A binder for this site on UPF0102 protein CYA_0708, from Cyanophyceae, faced a mixed chemical problem. Aliphatic and aromatic side chains lay among glutamines, arginines and glutamates, so covering the nonpolar surface also meant finding partners for polar groups that would lose their water. All structures and binding outcomes described here were computational predictions, and none came from an assay.

The target sequence was: MPKRTSLQNMGEAGEACVRQYLEEQGWQILAQQWRCRWGELDLVASRAGELIFVEVKTRSGQGWDQKGLLAVGIQKQQRLIRAAQAFLSQHPDLAELACRFDVALVEQRPGKEGVSYALADYLQGAFELWE

The starting binder, a nanobody, was: EVQLQASGGGFVQPGGSLRLSCAASGYDFDIGIMGWFRQAPGKEREFVSAINIGGGDTTYYADSVKGRFTISRDNSKNTVYLQMNSLRAEDTATYYCAPVLFPGRRGFGAFAAYWGQGTQVTVSS

A model of the two together, with the target as the first chain:
Amino acid sequence: MPKRTSLQNMGEAGEACVRQYLEEQGWQILAQQWRCRWGELDLVASRAGELIFVEVKTRSGQGWDQKGLLAVGIQKQQRLIRAAQAFLSQHPDLAELACRFDVALVEQRPGKEGVSYALADYLQGAFELWE
Amino acid sequence: EVQLQASGGGFVQPGGSLRLSCAASGYDFDIGIMGWFRQAPGKEREFVSAINIGGGDTTYYADSVKGRFTISRDNSKNTVYLQMNSLRAEDTATYYCAPVLFPGRRGFGAFAAYWGQGTQVTVSS
């Protein structure tokens, strides 16, 4: 019997779903569930001079207004930005890349052979940037 | 929720000097890139200077301030500074500090999640 909670398993399945989507779009996954003292990055990926940090939200059941579910509060944004800084400090070869934060919504659905997971929405550049 | 707070602004004559400071409780400046930005009334926000703390304190400056402004930090005080010399009227603005993730050719951007009120610098006769 696995010792992990059902929420941990669903979260990992959701991240796997987004990872597959990103790989199909040509992204190379650099890290998954990368932790530091300031927070955790769900997925980190690169492609042709770009670097993305993707926050994955997984839920069960039929979707409501999915745009509201993509919101990330200010305190969470701060933790993710700090974690991204920590990641970049350990990867100086990536420090000059253009980067952004994306949010992916994954829906757990009933499937032919149990549950399945599908990307329900993907928001590029989810954190407001001021240049 | 943390906001980085800039301080040290004031009223100064052209040719004068000011030193701005950037600090926040609960936010360590021991890694990453920290930047200074400014916004004058009626103008777009613009990048001023940045320091890559994790990269041996490499510094960056906007062309308009090179040779006049110096960015630095003090690890013992967990503070980033902007020394502004030879000030001009066009340096009048509200100055902000913020973490930066977009170095290089795309410029330096600041995330709204860290945006504070800034500090006013006014350069006038």

Residues were numbered sequentially along each chain, not by an antibody scheme. The binder's CDR1 loop met target Arg37, Trp38 and the helix around Arg82. Its CDR3 loop reached from that helix to target Phe101 and Leu129, while framework residues touched target Trp130. Each candidate was made from, and compared with, the best design so far, called the incumbent.

The first candidate, Tyr27Arg/Ala110Gln, was expected to be a much weaker binder. In CDR1, Tyr27 had rested against target Arg82 and hydrogen-bonded to Gln85, while Ala110 in CDR3 had paired its backbone with that of target Trp130. Placing one arginine beside another may have caused repulsion, but the candidate could not be positioned reliably, so its contacts were unknown.

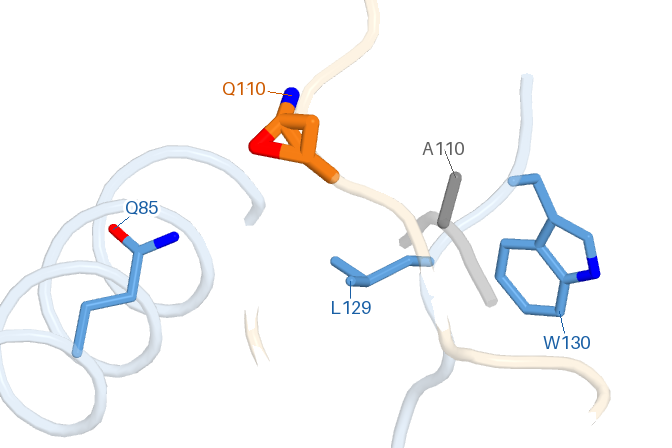
Ala110Gln is shown near target Gln85, Leu129 and Trp130, with the old side chain gray, the new one orange and target residues blue. Each close-up shows one of several predicted models, with close polar atoms joined by dashes; only those that persist from model to model count as bonds in the text.

Phe29Val/Tyr114Ser brought a large predicted loss. Phe29 in CDR1 had only grazed target Arg82, whereas Tyr114 in CDR3 had lain against target Gln78 and Ile81 and hydrogen-bonded to the Gln78 backbone. No dependable binding geometry emerged. Serine kept a hydroxyl group, but probably lacked the reach and nonpolar surface that the ring had supplied.

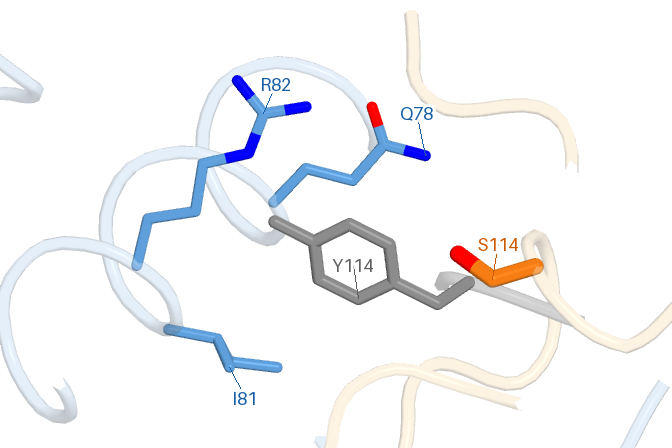
Tyr114Ser is shown beside target Gln78, Ile81 and Arg82.

With Pro103Ser/Gly109Gln, both in CDR3, predicted binding was improved. Pro103 had leaned on target Glu96, and serine only brushed the stretch from Glu96 to Cys99. Gly109 had skimmed target Leu129 through Glu131, whereas glutamine formed a hydrogen bond to the backbone of target Cys99. The new amide may have anchored the loop, and removing proline may have let it relax, but the effects were not separated. This candidate became the incumbent.

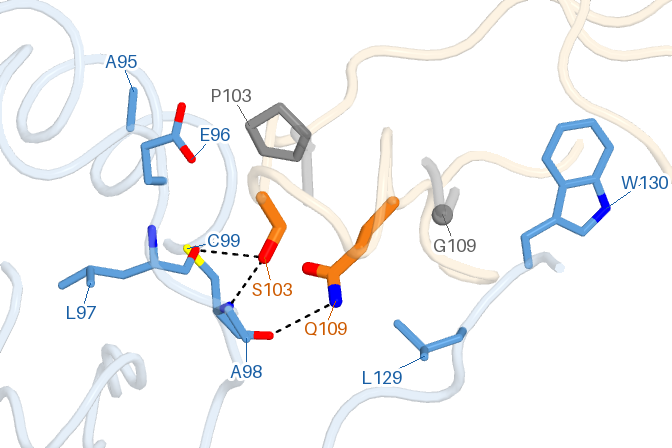
Pro103Ser/Gly109Gln is shown with target Ala95 through Cys99, Leu129 and Trp130.

Predicted affinity decreased sharply with Phe111Tyr/Tyr114Val. Phe111 in CDR3 had nestled among target Ile81, Phe101, Phe127 and Leu129, a nonpolar cluster where an added hydroxyl could be costly to bury. Valine at 114 could not reproduce the tyrosine's hydrogen bond to target Gln78. Either mutation might explain why the complex was not modelled with confidence.

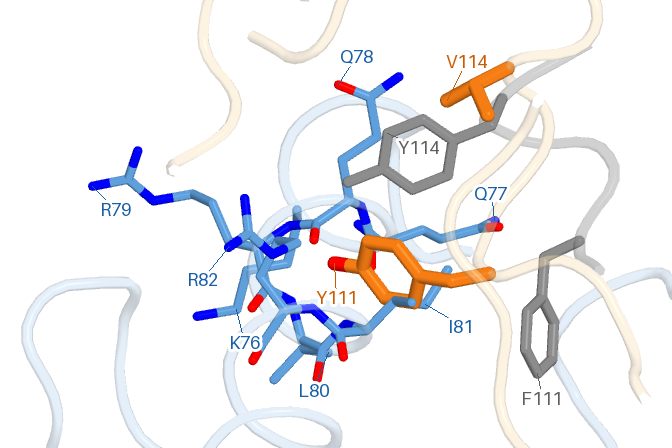
Phe111Tyr/Tyr114Val is laid onto the earlier design's pose, beside target Lys76 through Arg82.

For Gln109Gly/Ala110Pro, predicted binding was reduced. Glycine gave up the hydrogen bond to target Cys99, while proline preserved both the backbone bond and the packing with target Trp130. Binder Phe102 gained a backbone bond to target Cys99 and binder Ser103 bonded to Trp130, but framework Arg45 and Tyr96 lost their hold on that tryptophan. The new contacts apparently did not make up for the old.

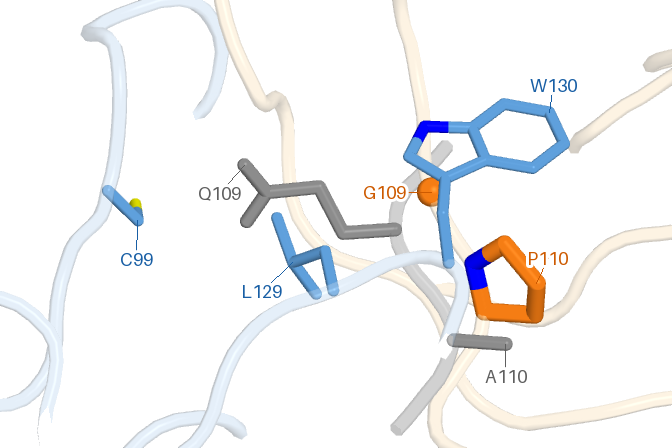
Gln109Gly/Ala110Pro is shown with target Cys99, Leu129 and Trp130.

Ile31Leu/Tyr114Arg was predicted to be very harmful. Ile31 in CDR1 had fitted against target Trp38 and Ala86, and leucine offered similar chemistry with different branching. The more drastic mutation put a flexible, charged chain in place of the ring that had covered target Gln78 and Ile81. That seemed the likelier cause, although no trustworthy model of the complex was available to check.

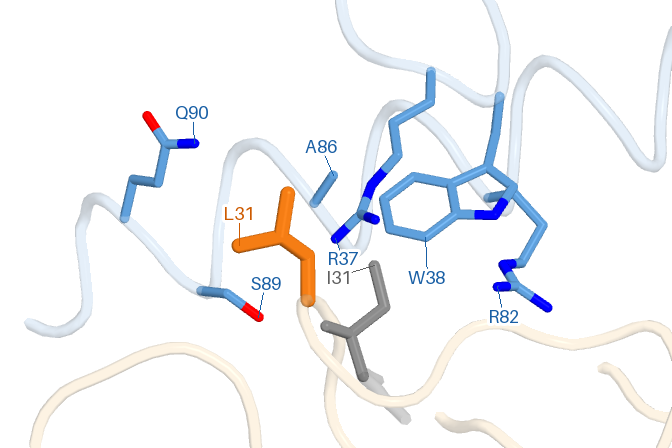
Ile31Leu is shown among target residues including Arg37, Trp38 and Ala86.

The candidate Tyr27Arg/Leu101Ala gave a large predicted loss. Binder Leu101, in CDR3, had contacted target Ala84, Gln85 and Phe101, and alanine was probably too short to fill that space. Arginine again replaced the ring beside target Arg82. The binder's placement was uncertain, so neither a cavity nor charge repulsion could be confirmed.

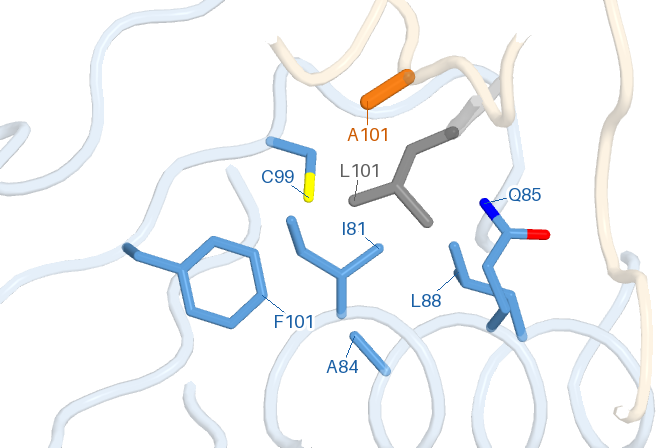
Leu101Ala is shown with target residues including Ala84, Gln85 and Phe101.

Ile31Met/Phe111Met was expected to be a far weaker binder. Met31 retained the contacts with target Trp38 and Ala86. Met111, however, touched target Ile81 and Gln85 and no longer reached Phe101, Phe127 or Leu129. The binder shifted, gaining CDR2 contact with target Ser89 but losing framework contacts with Gln78 and Trp130. This suggested that the cluster favored the shape of a flat ring as well as hydrophobicity.

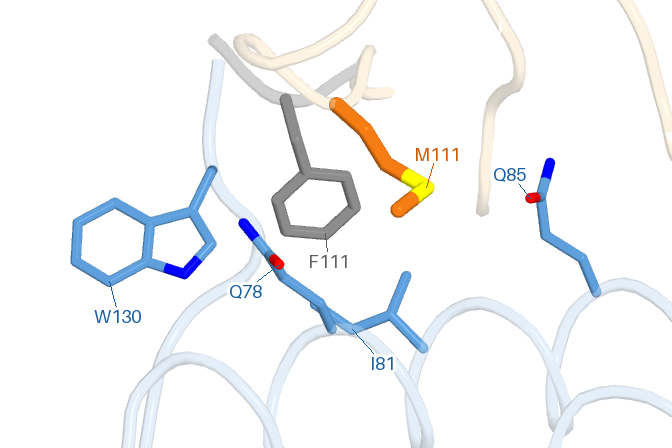
Phe111Met is shown near target Gln78, Ile81, Gln85 and Trp130, with the old binder laid onto the new pose.

With Tyr27Pro/Leu101Ile, predicted binding was greatly reduced. Proline removed the aromatic surface next to target Arg82 and constrained the CDR1 backbone. Isoleucine, branching nearer the backbone than leucine, may have fitted poorly against target Ala84, Gln85 and Phe101. Without a credible bound structure, these explanations remained inferences.

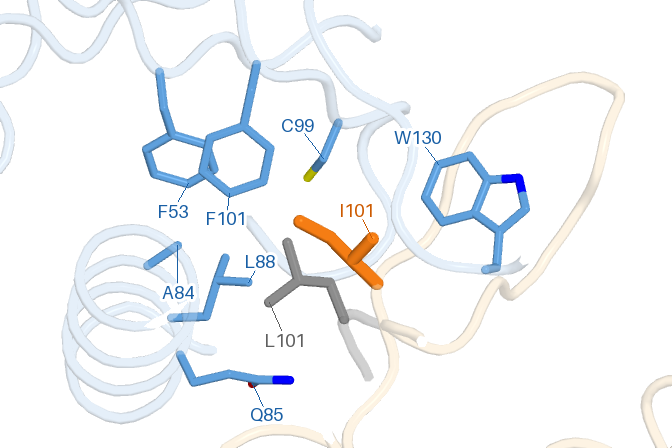
Leu101Ile is shown among target residues including Ala84, Gln85, Leu88 and Phe101.

Ile33Leu/Phe111Arg was predicted to be severely harmful. Ile33 in CDR1 had bonded to target Gln85 through its backbone, which leucine could in principle also do. Arginine at 111 would have brought a charge into the nonpolar cluster around target Phe101, probably at a high cost in lost hydration. The modelling settled on no convincing arrangement.

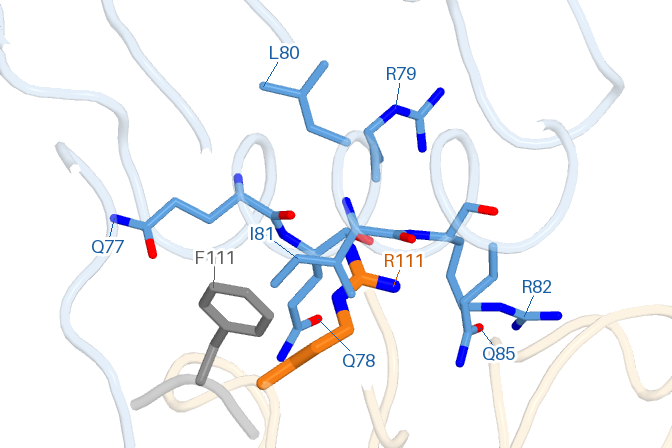
Phe111Arg is laid onto the earlier design's pose, near target Gln77 through Arg82 and Gln85.

Gly56Ser/Phe102Gly brought a predicted gain. Position 56 in CDR2 made no lasting target contact before or after. Phe102 in CDR3 had rested on target Ala95, which glycine scarcely reached. Elsewhere, binder Ser103 gained a hydrogen bond to target Glu96, binder Arg105 settled against the same glutamate, and binder Tyr27 bonded to target Gln85. Glycine's flexibility may have let neighboring residues fit better, although a contribution from Ser56 was not excluded. Both mutations were carried into the new incumbent.

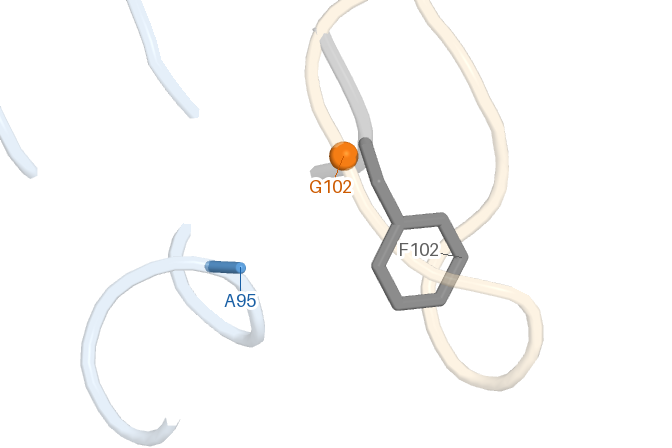
Phe102Gly is shown beside target Ala95.

Predicted affinity decreased steeply for Asp30His/Ala110Ser. Asp30 in CDR1 had formed a salt bridge with target Arg37 and touched Trp38, whereas histidine made no persistent contact. Ser110 lost the backbone hydrogen bond to target Trp130, a reminder that backbone pairing can be disturbed by side-chain changes. Binder Asp28 took up a salt bridge with target Arg37, evidently without repaying the losses.

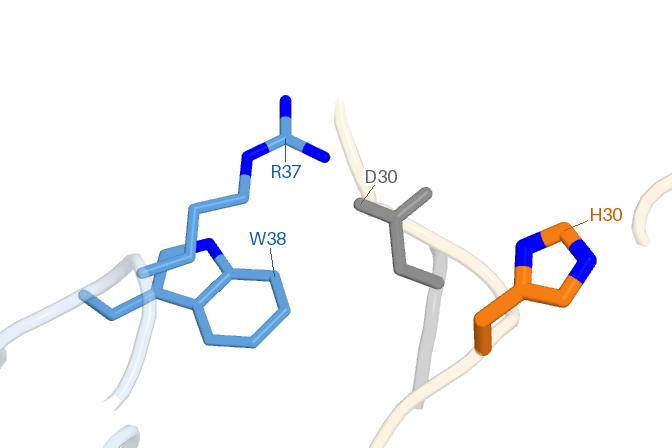
Asp30His is shown with target Arg37 and Trp38.

Ser103Tyr/Tyr114Asn was expected to be a much weaker binder. Ser103 had sat against target Ala95 and bonded to Glu96, where tyrosine may have been too bulky. Asparagine at 114 could form hydrogen bonds but offered little surface for target Ile81. The new contacts could not be established with confidence.

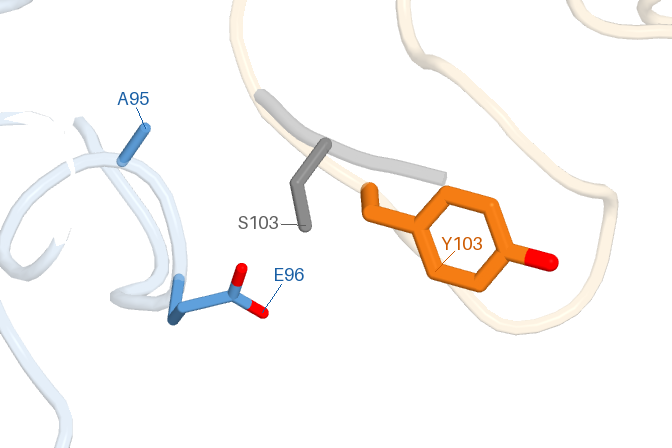
Ser103Tyr is laid onto the earlier design's pose, beside target Ala95 and Glu96.

Gly102Phe/Ser103Pro, which restored the starting residues at both positions, produced a large predicted loss. Phe102 now lay against target Glu96, but proline lacked the hydroxyl with which serine could bond to it. Binder Arg105 and Arg106 lost contact with that glutamate, and binder Ile33 lost its bond to target Gln85. The result supported a preference for small, adaptable residues in this stretch.

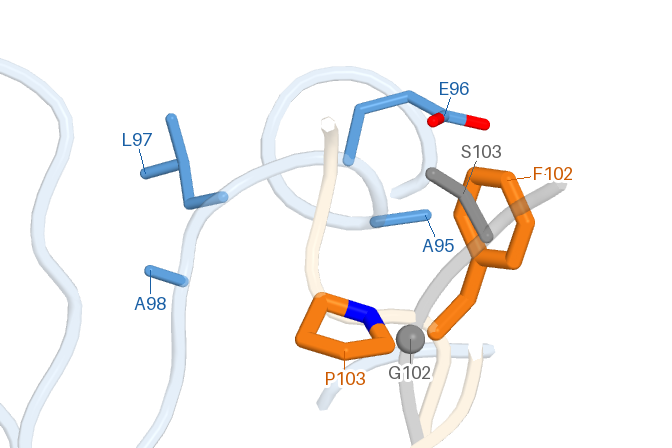
Gly102Phe/Ser103Pro is shown near target Ala95 through Ala98, with the old binder laid onto the new pose.

For Pro99Ala/Leu101Tyr, predicted binding was strongly reduced. Binder Pro99 had made only glancing contact with target Gln85, though it may have shaped the base of CDR3. Binder Leu101 had fitted among target Ala84, Gln85, Leu88 and Phe101, where tyrosine was plausibly too large or too polar. No reliable complex was obtained to distinguish these possibilities.

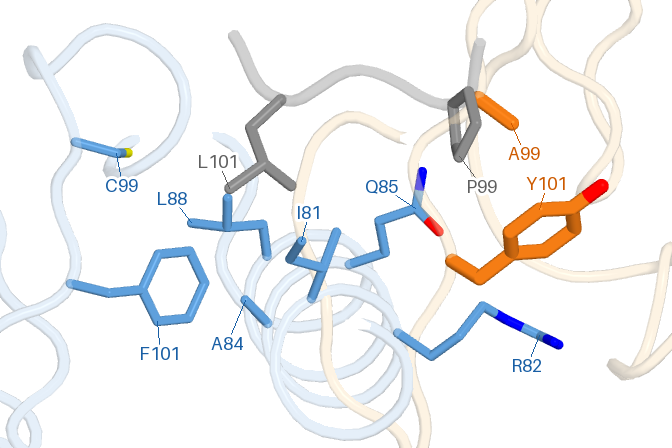
Pro99Ala/Leu101Tyr is laid onto the earlier design's pose, near target Ala84, Gln85, Leu88 and Phe101.

Asp30Ala/Phe111Tyr was predicted to be highly harmful. Alanine lost the salt bridge to target Arg37, which again passed to binder Asp28. Tyr111 kept contact with target Ile81 and Leu129 but not with Phe101 or Phe127, consistent with a hydroxyl being unwelcome there. The binder shifted, and its hydrogen bonds from Val2 to target Gln78 and from Ser103 to target Glu96 disappeared.

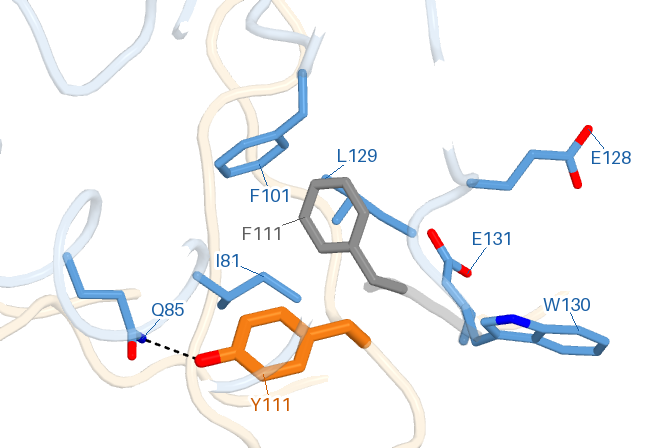
Phe111Tyr is shown with target residues including Ile81, Phe101 and Leu129.

The best design overall carried Gly56Ser/Phe102Gly/Pro103Ser/Gly109Gln. It was expected to be a much stronger binder than the starting nanobody, although its interface was predicted with only moderate confidence.

Its sequence was: EVQLQASGGGFVQPGGSLRLSCAASGYDFDIGIMGWFRQAPGKEREFVSAINIGGSDTTYYADSVKGRFTISRDNSKNTVYLQMNSLRAEDTATYYCAPVLGSGRRGFQAFAAYWGQGTQVTVSS

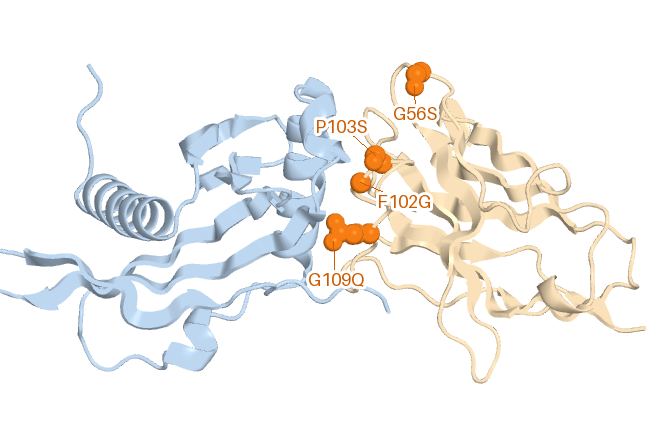
The whole final complex is shown with the target pale blue, the binder pale orange and the side chains that differ from the start as orange spheres.

Taken together, the predictions favored a closely fitted nonpolar center, with binder Phe111 against target Ile81, Phe101, Phe127 and Leu129, and binder Leu101 beside target Ala84 and Leu88. Along the target helix they favored rings that could also hydrogen-bond, with binder Tyr114 at Gln78 and binder Tyr27 at Arg82 and Gln85. Around this center, they favored an acidic residue at binder position 30 for target Arg37, an amide at 109 for the target Cys99 backbone, and alanine at 110 for backbone pairing with target Trp130, which the framework also covered. Small residues at binder positions 102 and 103 appeared to help the loop engage target Glu96.

The predictions disfavored candidates that added polarity or removed the ring at 111, resized or rebranched 101, replaced either tyrosine, or removed the charge at 30. Because mutations came in pairs, each of these preferences remained an inference, best supported where several different substitutions pointed the same way.